# Swapping side chains on a minibinder for an Actinocatenispora YbaB/EbfC protein

A phenylalanine sits in a loop at one end of this site, beside a hydrophobic strip running between strands and helices. The target is a YbaB/EbfC DNA-binding family protein from Actinocatenispora, and the binder is a 92-residue miniprotein. Every structure here is a prediction, and every binding outcome is inferred from those structures, with nothing measured.

Target sequence: MPATTDHERAAGAPPREIDETWIEEAVTHYRQLERRRAELADRVAHADVTIRSGDGLVEIVVGADGAFHDVRIADAALRTLTARDLSRTVLGACQQARTAADWARQKLAEQEFGTEPFGPRG

Starting binder: SEENFEDAIELIPFLNLVIKALKKFIKKSKKEVDSSDLSEEERKEAKKELIKKIYEVIQDFAEEMADNNSEAKVAVYKLIKAFKKIIEKFEK

The predicted pose of the binder on its target:
């Protein structure tokens, strides 16, 4: 069973020659790493964040991957704000949504790989 | 100017969602006006005011996008033309 050999690379053993068992262990570890990376990418692609403008009249739903999914504008915004104010509110919320998506992606990466996936101060 | 082509590409899908939200509001407002106690003249004026404001919002978006990317400008212009036909039906 190649999996048993993989789990017994204990400290103190001399460097092993590259053979079929070593290669199988390396492929297994690589596949495990790729599966974890794919799981993170999937969670990022399915994690949604809702951003509300400061006045609460505009909501934007964005994925942690940066994809916009929805824009909601309250009826009150359309009745009470000028066109210029509404346009600025919506565009400001767009920028906030980009920032929130980056934050959400970072938090998901921290859950998968630990607190500092990009470095101690990243 | 062309500050970032990739930023402009991301904003095109966002603009489509904004246009979709505005379309929903127009349909809702038309139903409210048509079912109201308003006179025919008052209904016509209410629809005209609604259309004017929505058109101004879309024009403000078009101006902002045009400053950043010519491809976004073309996409926004096409959406405005399609939206304008929808608005004209509400006015009639």
């Amino acid at each position: 069973m190649p999996a048993t050999t993989d789990h017994e690379r204990a400290a103190g053993a001399p460097p092993r020659e590259i053979d079929e068992t070593w290669i199988e262990e390396a492929v297994t570890h690589y596949r495990q790493l790729e599966r974890r990376r794919a799981e993170l990418a999937d969670r990022v692609a399915h994690a949604d964040v809702t951003i509300r403008s400061g006045d609460g009249l505009v909501e934007i739903v964005v994925g942690a991957d940066g994809a916009f999914h929805d824009v909601r504008i309250a009826d009150a915004a359309l009745r009470t704000l000028t066109a210029r104010d509404l346009s600025r509110t919506v565009l400001g919320a767009c920028q906030q949504a980009r920032t929130a998506a980056d934050w959400a992606r970072q938090k998901l990466a921290e859950q998968e790989f630990g607190t500092e996936p990009f470095g101690p101060r990243g | 100017s062309e500050e970032n082509f990739e930023d402009a590409i991301e904003l095109i899908p966002f603009l489509n969602l904004v246009i979709k939200a505005l379309k929903k509001f127009i349909k809702k407002s038309k139903k409210e006006v048509d079912s109201s106690d308003l006179s025919e003249e008052e209904r016509k004026e209410a629809k005209k005011e609604l259309i004017k404001k929505i058109y101004e919002v879309i024009q403000d978006f078009a101006e902002e996008m045009a400053d950043n990317n010519s491809e976004a400008k073309v996409a926004v212009y096409k959406l405005i033309k399609a939206f304008k036909k929808i608005i004209e039906k509400f006015e009639k």

The binder's first helix lies along the target's Phe68, Val71, Ile73 and Leu78, while its second meets Ala83 through Leu91. Each variant makes swaps in the current lead, initially the starting binder, and is compared with it.

## Asn4Leu/Asp60Tyr

What Asn4Leu/Asp60Tyr does to predicted binding is strengthen it. In the binder's N-terminal loop, Asn4 has no stable contact, whereas Leu4 packs against the target's Leu91, Cys94 and Gln95 and makes a backbone hydrogen bond to Arg98. The binder's Phe5 settles onto Phe68 and Cys94, although its Asp7 loses a salt bridge to Arg98.

On helix 2, Tyr60 packs against the target's Arg84 and Ser87 and hydrogen-bonds to Arg84, where aspartate only grazes them. Either swap could help by covering more surface. This becomes the current lead.

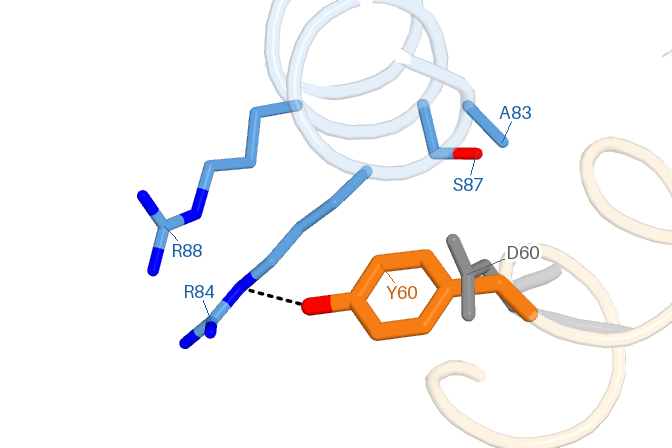
Asp60Tyr near the target's Ala83, Arg84, Ser87 and Arg88, with the old side chain gray, the new one orange and target residues blue. Each close-up shows one of several predicted models, with close polar atoms joined by dashes; only those that persist from model to model count as bonds in the text.

## Leu4Met/Leu17Ala/Glu56Tyr

This variant is classed as strongly affinity-reducing in the model. No reliable pose emerges, so only the old contacts offer clues. Leu17, on helix 1, covers the target's Phe68 through Val71, and alanine probably leaves that stretch bare. Replacing the loop's Leu4 may also matter, while Glu56 on helix 2 has little contact to lose.

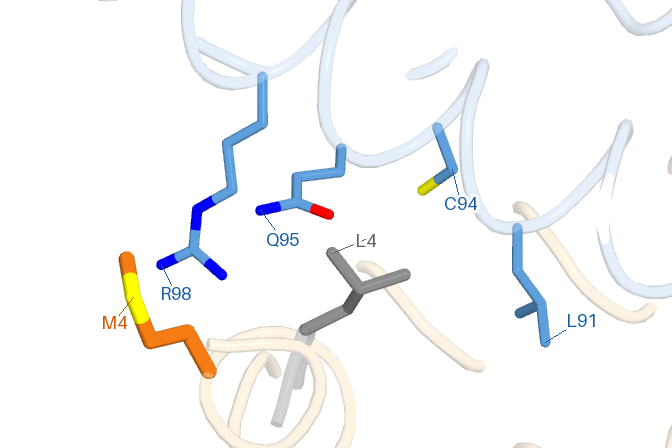
Leu4Met with the target's Leu91, Cys94, Gln95 and Arg98.

## Phe25Ala/Met65Leu

With Phe25Ala/Met65Leu introduced, predicted affinity rises. Ala25 still touches the target's Asp75 and Leu78, and Leu65 meets Leu91 as methionine does. The binder's Ala21 now reaches Val71 and Arg72 and its Leu50 reaches Leu78, though Leu4 leaves Leu91. Removing the ring may let helix 1 sit closer, but neither swap is tested alone. Both carry forward.

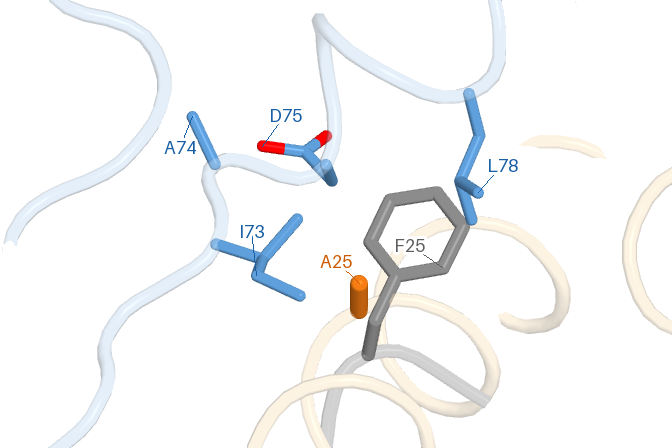
Phe25Ala beside the target's Ile73, Ala74, Asp75 and Leu78.

## Ala21Phe/Ala25Ile

The effect of Ala21Phe/Ala25Ile on modelled binding is to weaken it. Phe21 reaches the target's Leu86 and Val90 but gives up Arg72, and Ile25 keeps only Leu78. The binder shifts, forming a salt bridge from its Lys24 to Asp70 while its Leu4 and Phe5 lose contacts. This face of helix 1 seems to have little room for bulk.

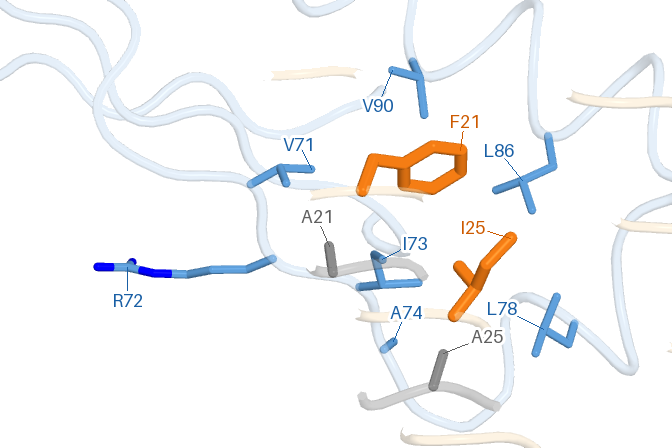
Ala21Phe/Ala25Ile among the target's Val71 through Ala74, Leu78, Leu86 and Val90.

## Pro13His/Glu32Lys/Phe61Leu

The prediction puts this variant in the affinity-enhancing class. His13 hydrogen-bonds to the backbone of the target's Phe68, where proline has no lasting contact, and removing proline may also steady helix 1. Lys32 trades a salt bridge with the target's Arg79 for one with Asp75, which the binder's Lys28 releases. It now has a like charge nearby in Arg79, so the net electrostatic effect is unclear.

Leu61 keeps the packing on the target's Val90 and Leu91, and packs against Ser87 in place of a backbone hydrogen bond. All three swaps enter the current lead, with the credit unresolved.

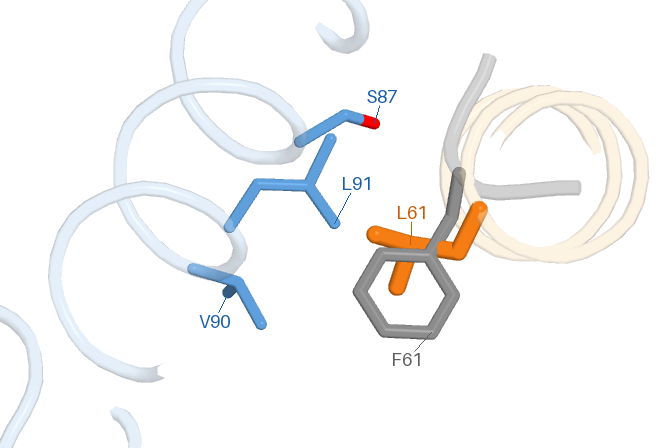
Phe61Leu against the target's Ser87, Val90 and Leu91.

## Leu4Asp/Ala25Asn

Once Leu4Asp/Ala25Asn is in place, computed affinity falls. Asp4 loses leucine's hold on the target's Cys94, Gln95 and Arg98, and the neighboring Phe5 lets go too. Asn25 hydrogen-bonds to the backbone of the target's Ile73 but drops Asp75. That bond apparently cannot make up for a detached loop.

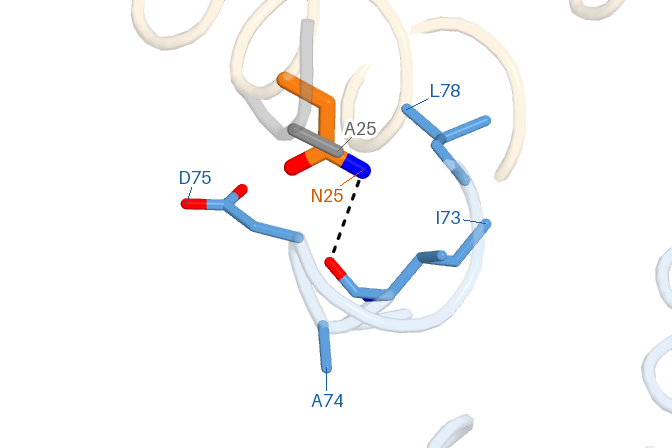
Ala25Asn alongside the target's Ile73, Ala74, Asp75 and Leu78.

## Ile54Lys/Tyr60Ala

Ile54Lys/Tyr60Ala leaves predicted binding about as it is. On helix 2, Lys54 loses isoleucine's contact with the target's Leu78, and Ala60 only brushes Ala83, Arg84 and Ser87. A new salt bridge from the binder's Glu64 to Arg88 may compensate. The tyrosine looks dispensable here, but the current lead keeps both original residues.

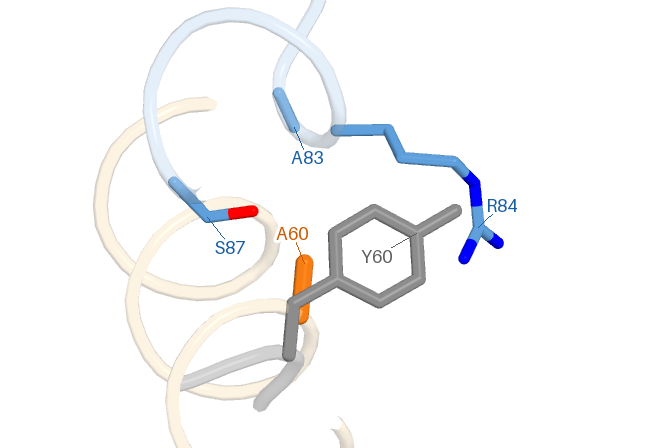
Tyr60Ala opposite the target's Ala83, Arg84 and Ser87.

## Leu61Met/Glu64Asp

This pair comes out as affinity-neutral in the model. Met61 covers the target's Ser87, Val90 and Leu91 as leucine does, adding a backbone hydrogen bond to Ser87. Asp64 stays on Leu91 and gains a salt bridge to Arg84. These conservative swaps seem to preserve the fit, and neither is kept.

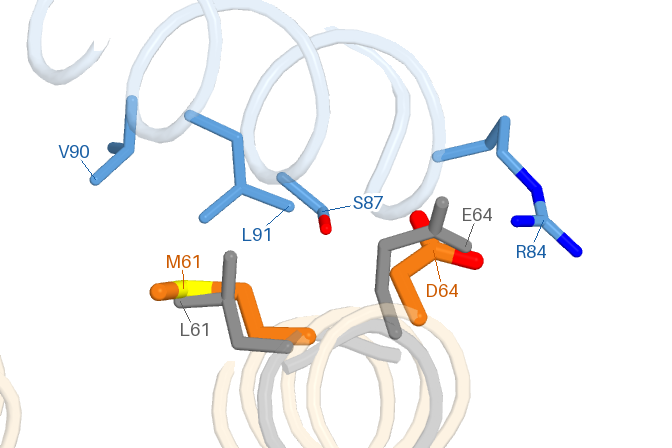
Leu61Met/Glu64Asp with the target's Arg84, Ser87, Val90 and Leu91.

## Lys47Ile/Val57Ala

With Lys47Ile/Val57Ala, expected affinity goes up. Position 47 makes no steady target contact either way, and Ala57 touches the target's Ala83 and Leu86 just as valine does. The binder's Lys53 gains packing on Leu81, while Leu61 gains a backbone hydrogen bond to Ser87 and, like Tyr60, stops packing on it.

Alanine favors helices and may let helix 2 seat better, though the contacts do not settle the cause. Both swaps join the current lead.

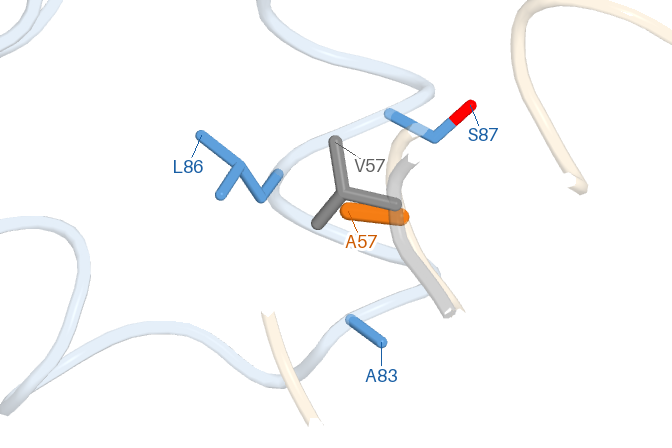
Val57Ala facing the target's Ala83, Leu86 and Ser87.

## Glu56Ala/Tyr60Asn/Leu61Phe

What these helix 2 swaps do to predicted binding is weaken it. Position 56 stays marginal, and Asn60 gives up packing on the target's Ala83 and Arg84. Phe61 keeps Val90 and Leu91 but loses the Ser87 hydrogen bond. Since alanine is tolerated at 60 in another variant, the rigid ring at 61 is a plausible suspect, as is asparagine's poor helix propensity.

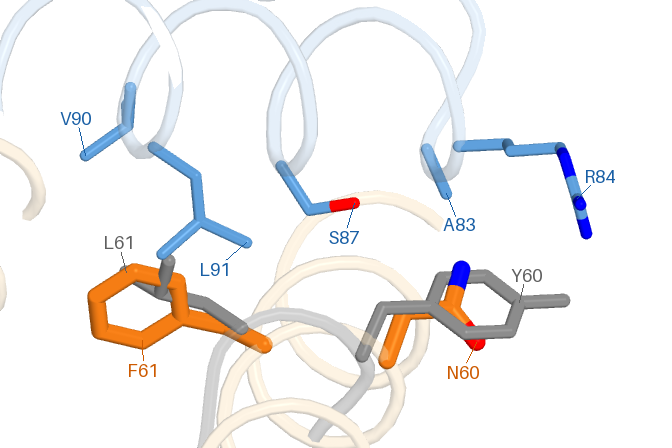
Leu61Phe and Tyr60Asn near the target's Ala83, Arg84, Ser87, Val90 and Leu91.

## Glu10Ala/Ser29Asn/Ala46Lys

The computed classification here is affinity-neutral. On helix 1, Ala10 forfeits the salt bridge to the target's Arg98, while Asn29 hydrogen-bonds to Arg79 and the Asp75 backbone, a region serine only skims. Position 46 stays off the interface. The polar changes may cancel or may each count for little, and the current lead stands.

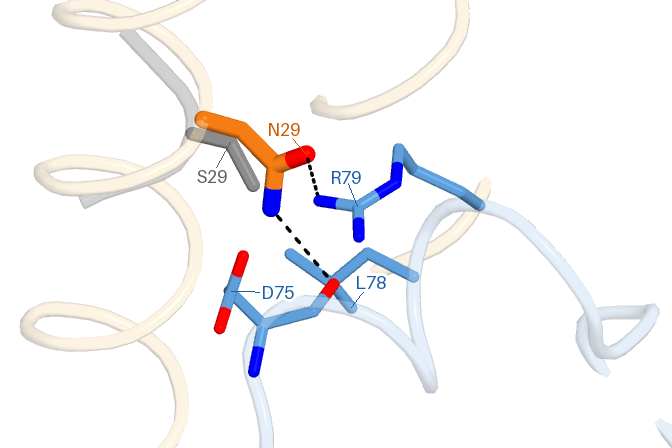
Ser29Asn beside the target's Asp75, Leu78 and Arg79.

## Leu4His/Phe14Glu

With Leu4His/Phe14Glu introduced, predicted affinity falls sharply. Phe14, on helix 1, fills a pocket formed by the target's Ile60, Phe68, Val71, Val90 and Cys94. The pose moves, and neither Glu14 nor His4 holds any stable contact. Burying a carboxylate among nonpolar groups is costly, which likely explains much of the loss.

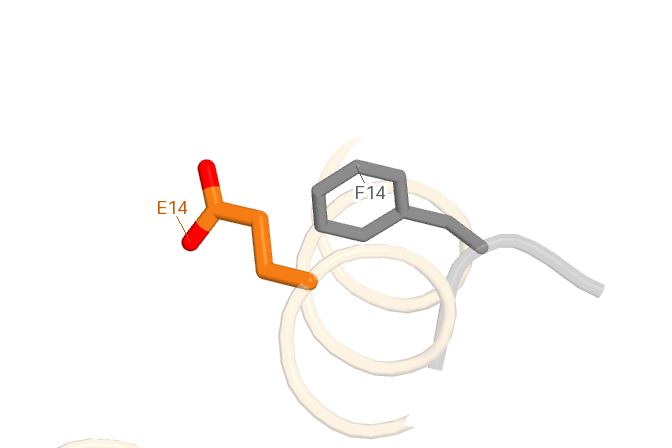
Phe14Glu with the old binder overlaid on the new pose, where no target residue is near enough to draw.

## Phe14Gln/Leu50Phe/Glu56Pro

These swaps weaken modelled binding greatly. Gln14 retains only the target's Phe68 from that pocket, and the binder's Leu4 comes away from Gln95 and Arg98. Phe50 adds Arg79 to its Leu78 contact. Even an uncharged polar residue seems a poor substitute at 14, although Pro56, still marginal to the interface, could also distort helix 2.

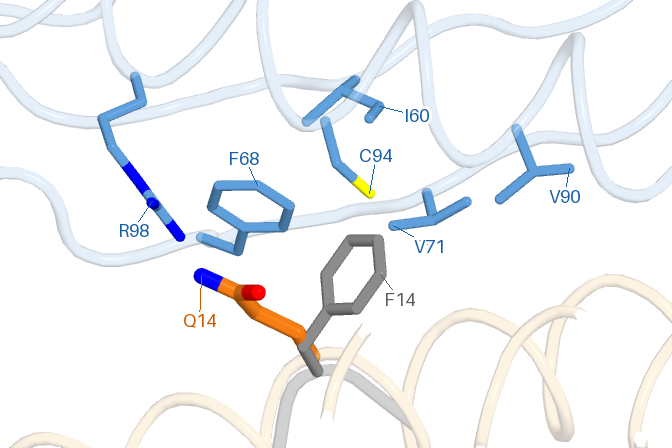
Phe14Gln among the target's Ile60, Phe68, Val71, Val90, Cys94 and Arg98.

## Leu4Asp/Tyr60Asn/Glu64Lys

This variant is predicted to be strongly affinity-reducing. The binder shifts, and all three positions lose their target contacts: Gln95 and Arg98 for position 4, Ala83 and Arg84 for 60, and Leu91 for 64. Loosening the loop and helix 2 together may be too much, and Lys64 might also be repelled by the target's nearby arginines.

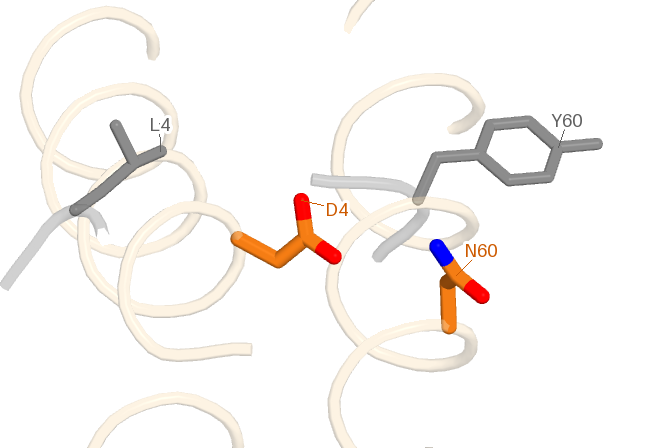
Leu4Asp and Tyr60Asn with the old binder superimposed on the new pose and no target residue close enough to show.

## Leu4Trp/Leu17Arg

With Leu4Trp/Leu17Arg, computed affinity drops steeply. The pose changes, Trp4 finds no steady partner, and Arg17 loses leucine's packing across the target's Phe68 through Val71. The binder's His13 also loses its hydrogen bond. As with alanine, replacing Leu17 probably removes important nonpolar cover, but both variants also change position 4.

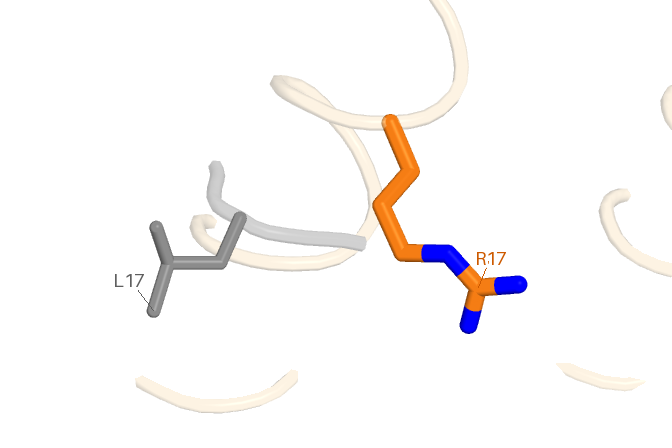
Leu17Arg with the old binder laid over the new pose, too far from any target residue for one to appear.

## Ala21Gly/Glu64Tyr

Ala21Gly/Glu64Tyr leaves expected binding roughly unchanged. Gly21 loses most of alanine's contact with the target's Val71 through Ile73, while the binder's Val18 picks up Val90 and its Ala25 moves from Asp75 to Ile73. Tyr64 rests on Leu91 as glutamate does. Position 21 seems to tolerate shrinking better than growing. Neither swap is adopted.

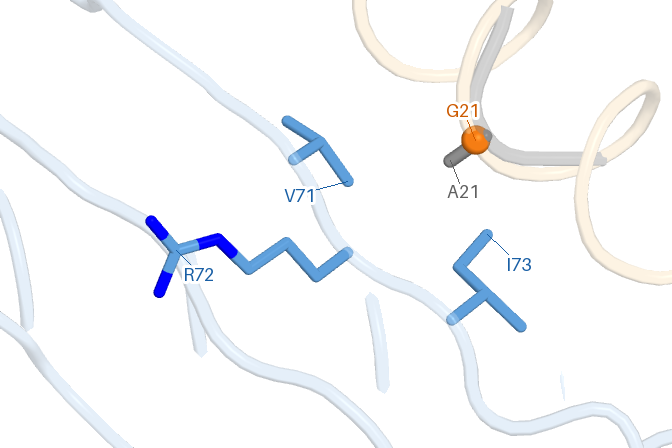
Ala21Gly over the target's Val71, Arg72 and Ile73.

## Leu4Asp/Ala57Ile

The model classes this pair as affinity-reducing. Asp4 again detaches, the binder's Phe5 leaves the target's Phe68 and Cys94, and Asp7 replaces Glu10 as the partner of Arg98. Ile57 reaches only the same Ala83 and Leu86 that alanine does. The loop is the visible loss, though crowding at 57 may contribute.

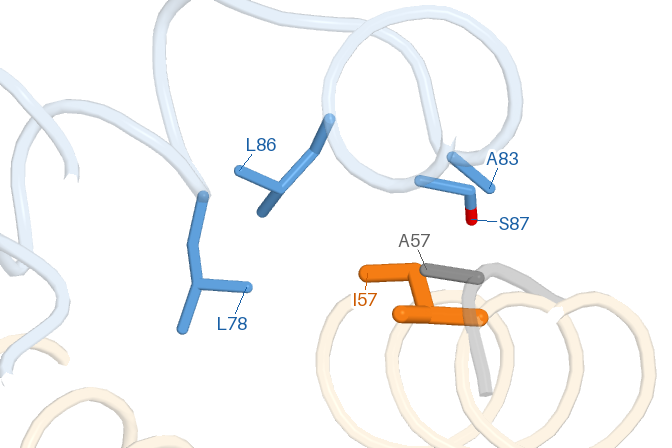
Ala57Ile near the target's Leu78, Ala83, Leu86 and Ser87.

## Glu10Ala/Glu64Asp

With Glu10Ala/Glu64Asp introduced, predicted affinity holds about steady. Ala10 again gives up the salt bridge to the target's Arg98, and Asp64 stays on Leu91. No new contact compensates this time, suggesting that the bridge contributes little. The current lead is unchanged.

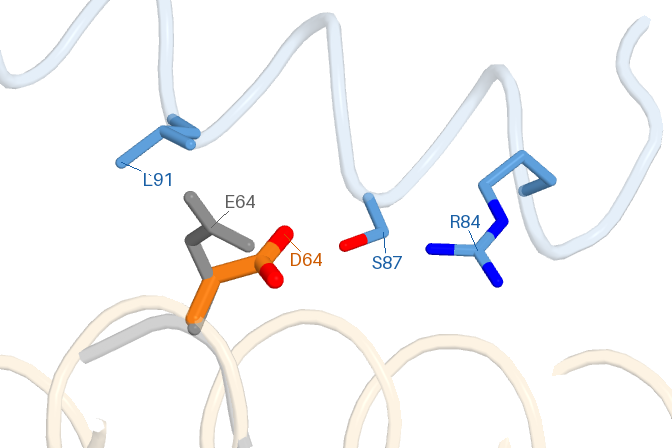
Glu64Asp with the target's Arg84, Ser87 and Leu91.

## Glu10Asp/Val33Ile/Leu50Val

These swaps do little to modelled binding. Asp10 keeps the salt bridge to the target's Arg98, Val50 still packs on Leu78, and position 33 on helix 1 remains out of contact. Similar chemistry seems to give a similar interface, and none is carried forward.

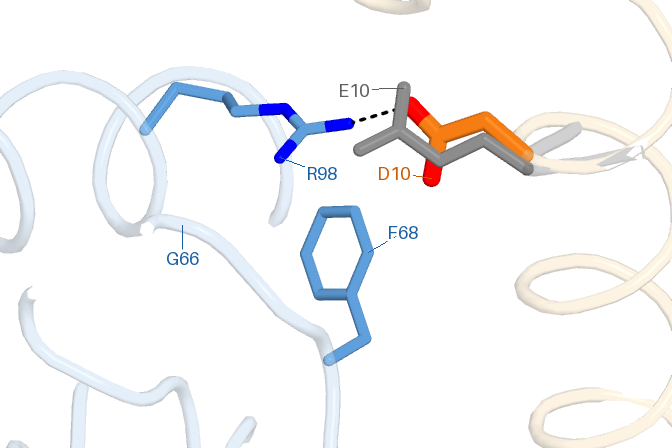
Glu10Asp near the target's Gly66, Phe68 and Arg98.

## The resulting design

The best design overall is the current lead established by Lys47Ile/Val57Ala. It carries Asn4Leu/Pro13His/Phe25Ala/Glu32Lys/Lys47Ile/Val57Ala/Asp60Tyr/Phe61Leu/Met65Leu and is predicted to bind far better than the starting binder, with a confidently modelled interface.

Final binder: SEELFEDAIELIHFLNLVIKALKKAIKKSKKKVDSSDLSEEERKEAIKELIKKIYEAIQYLAEELADNNSEAKVAVYKLIKAFKKIIEKFEK

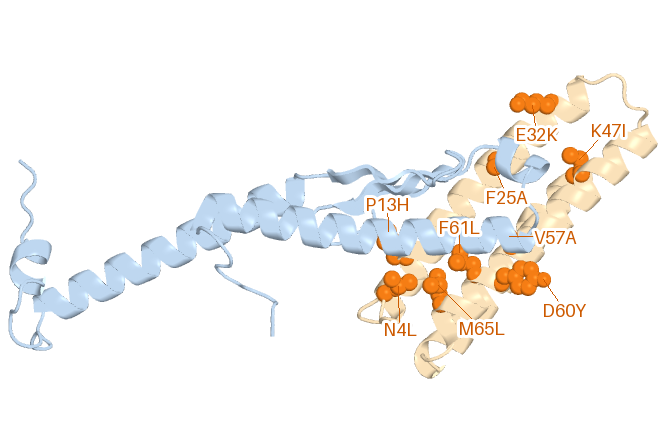
The whole final complex, with the target pale blue, the binder pale orange and side chains that differ from the start as orange spheres.

## What this target wants

The predictions favor a hydrophobic center on helix 1, with Phe14 in the pocket beside the target's Phe68 and Leu17 across Phe68 through Val71. They also favor Leu4, which accompanies Phe5 packing near the target's Cys94. Every variant replacing one of those two leucines or Phe14 fares worse, although always alongside other swaps.

Small side chains are favored at binder positions 21, 25 and 57, and leucine or methionine at 61, over the target's Val90 and Leu91. The best design also hydrogen-bonds to the target's backbone through His13 and Lys53 and pairs lysines with Asp75, though none of these is tested alone. Positions 10, 50 and 64 accept some variety, and extra polar contacts at the rim bring no clear predicted gain.

On these predictions, avoid polar or charged residues at 14, shrinking or charging 17, aspartate at 4, and added bulk where the helices lie close against the target.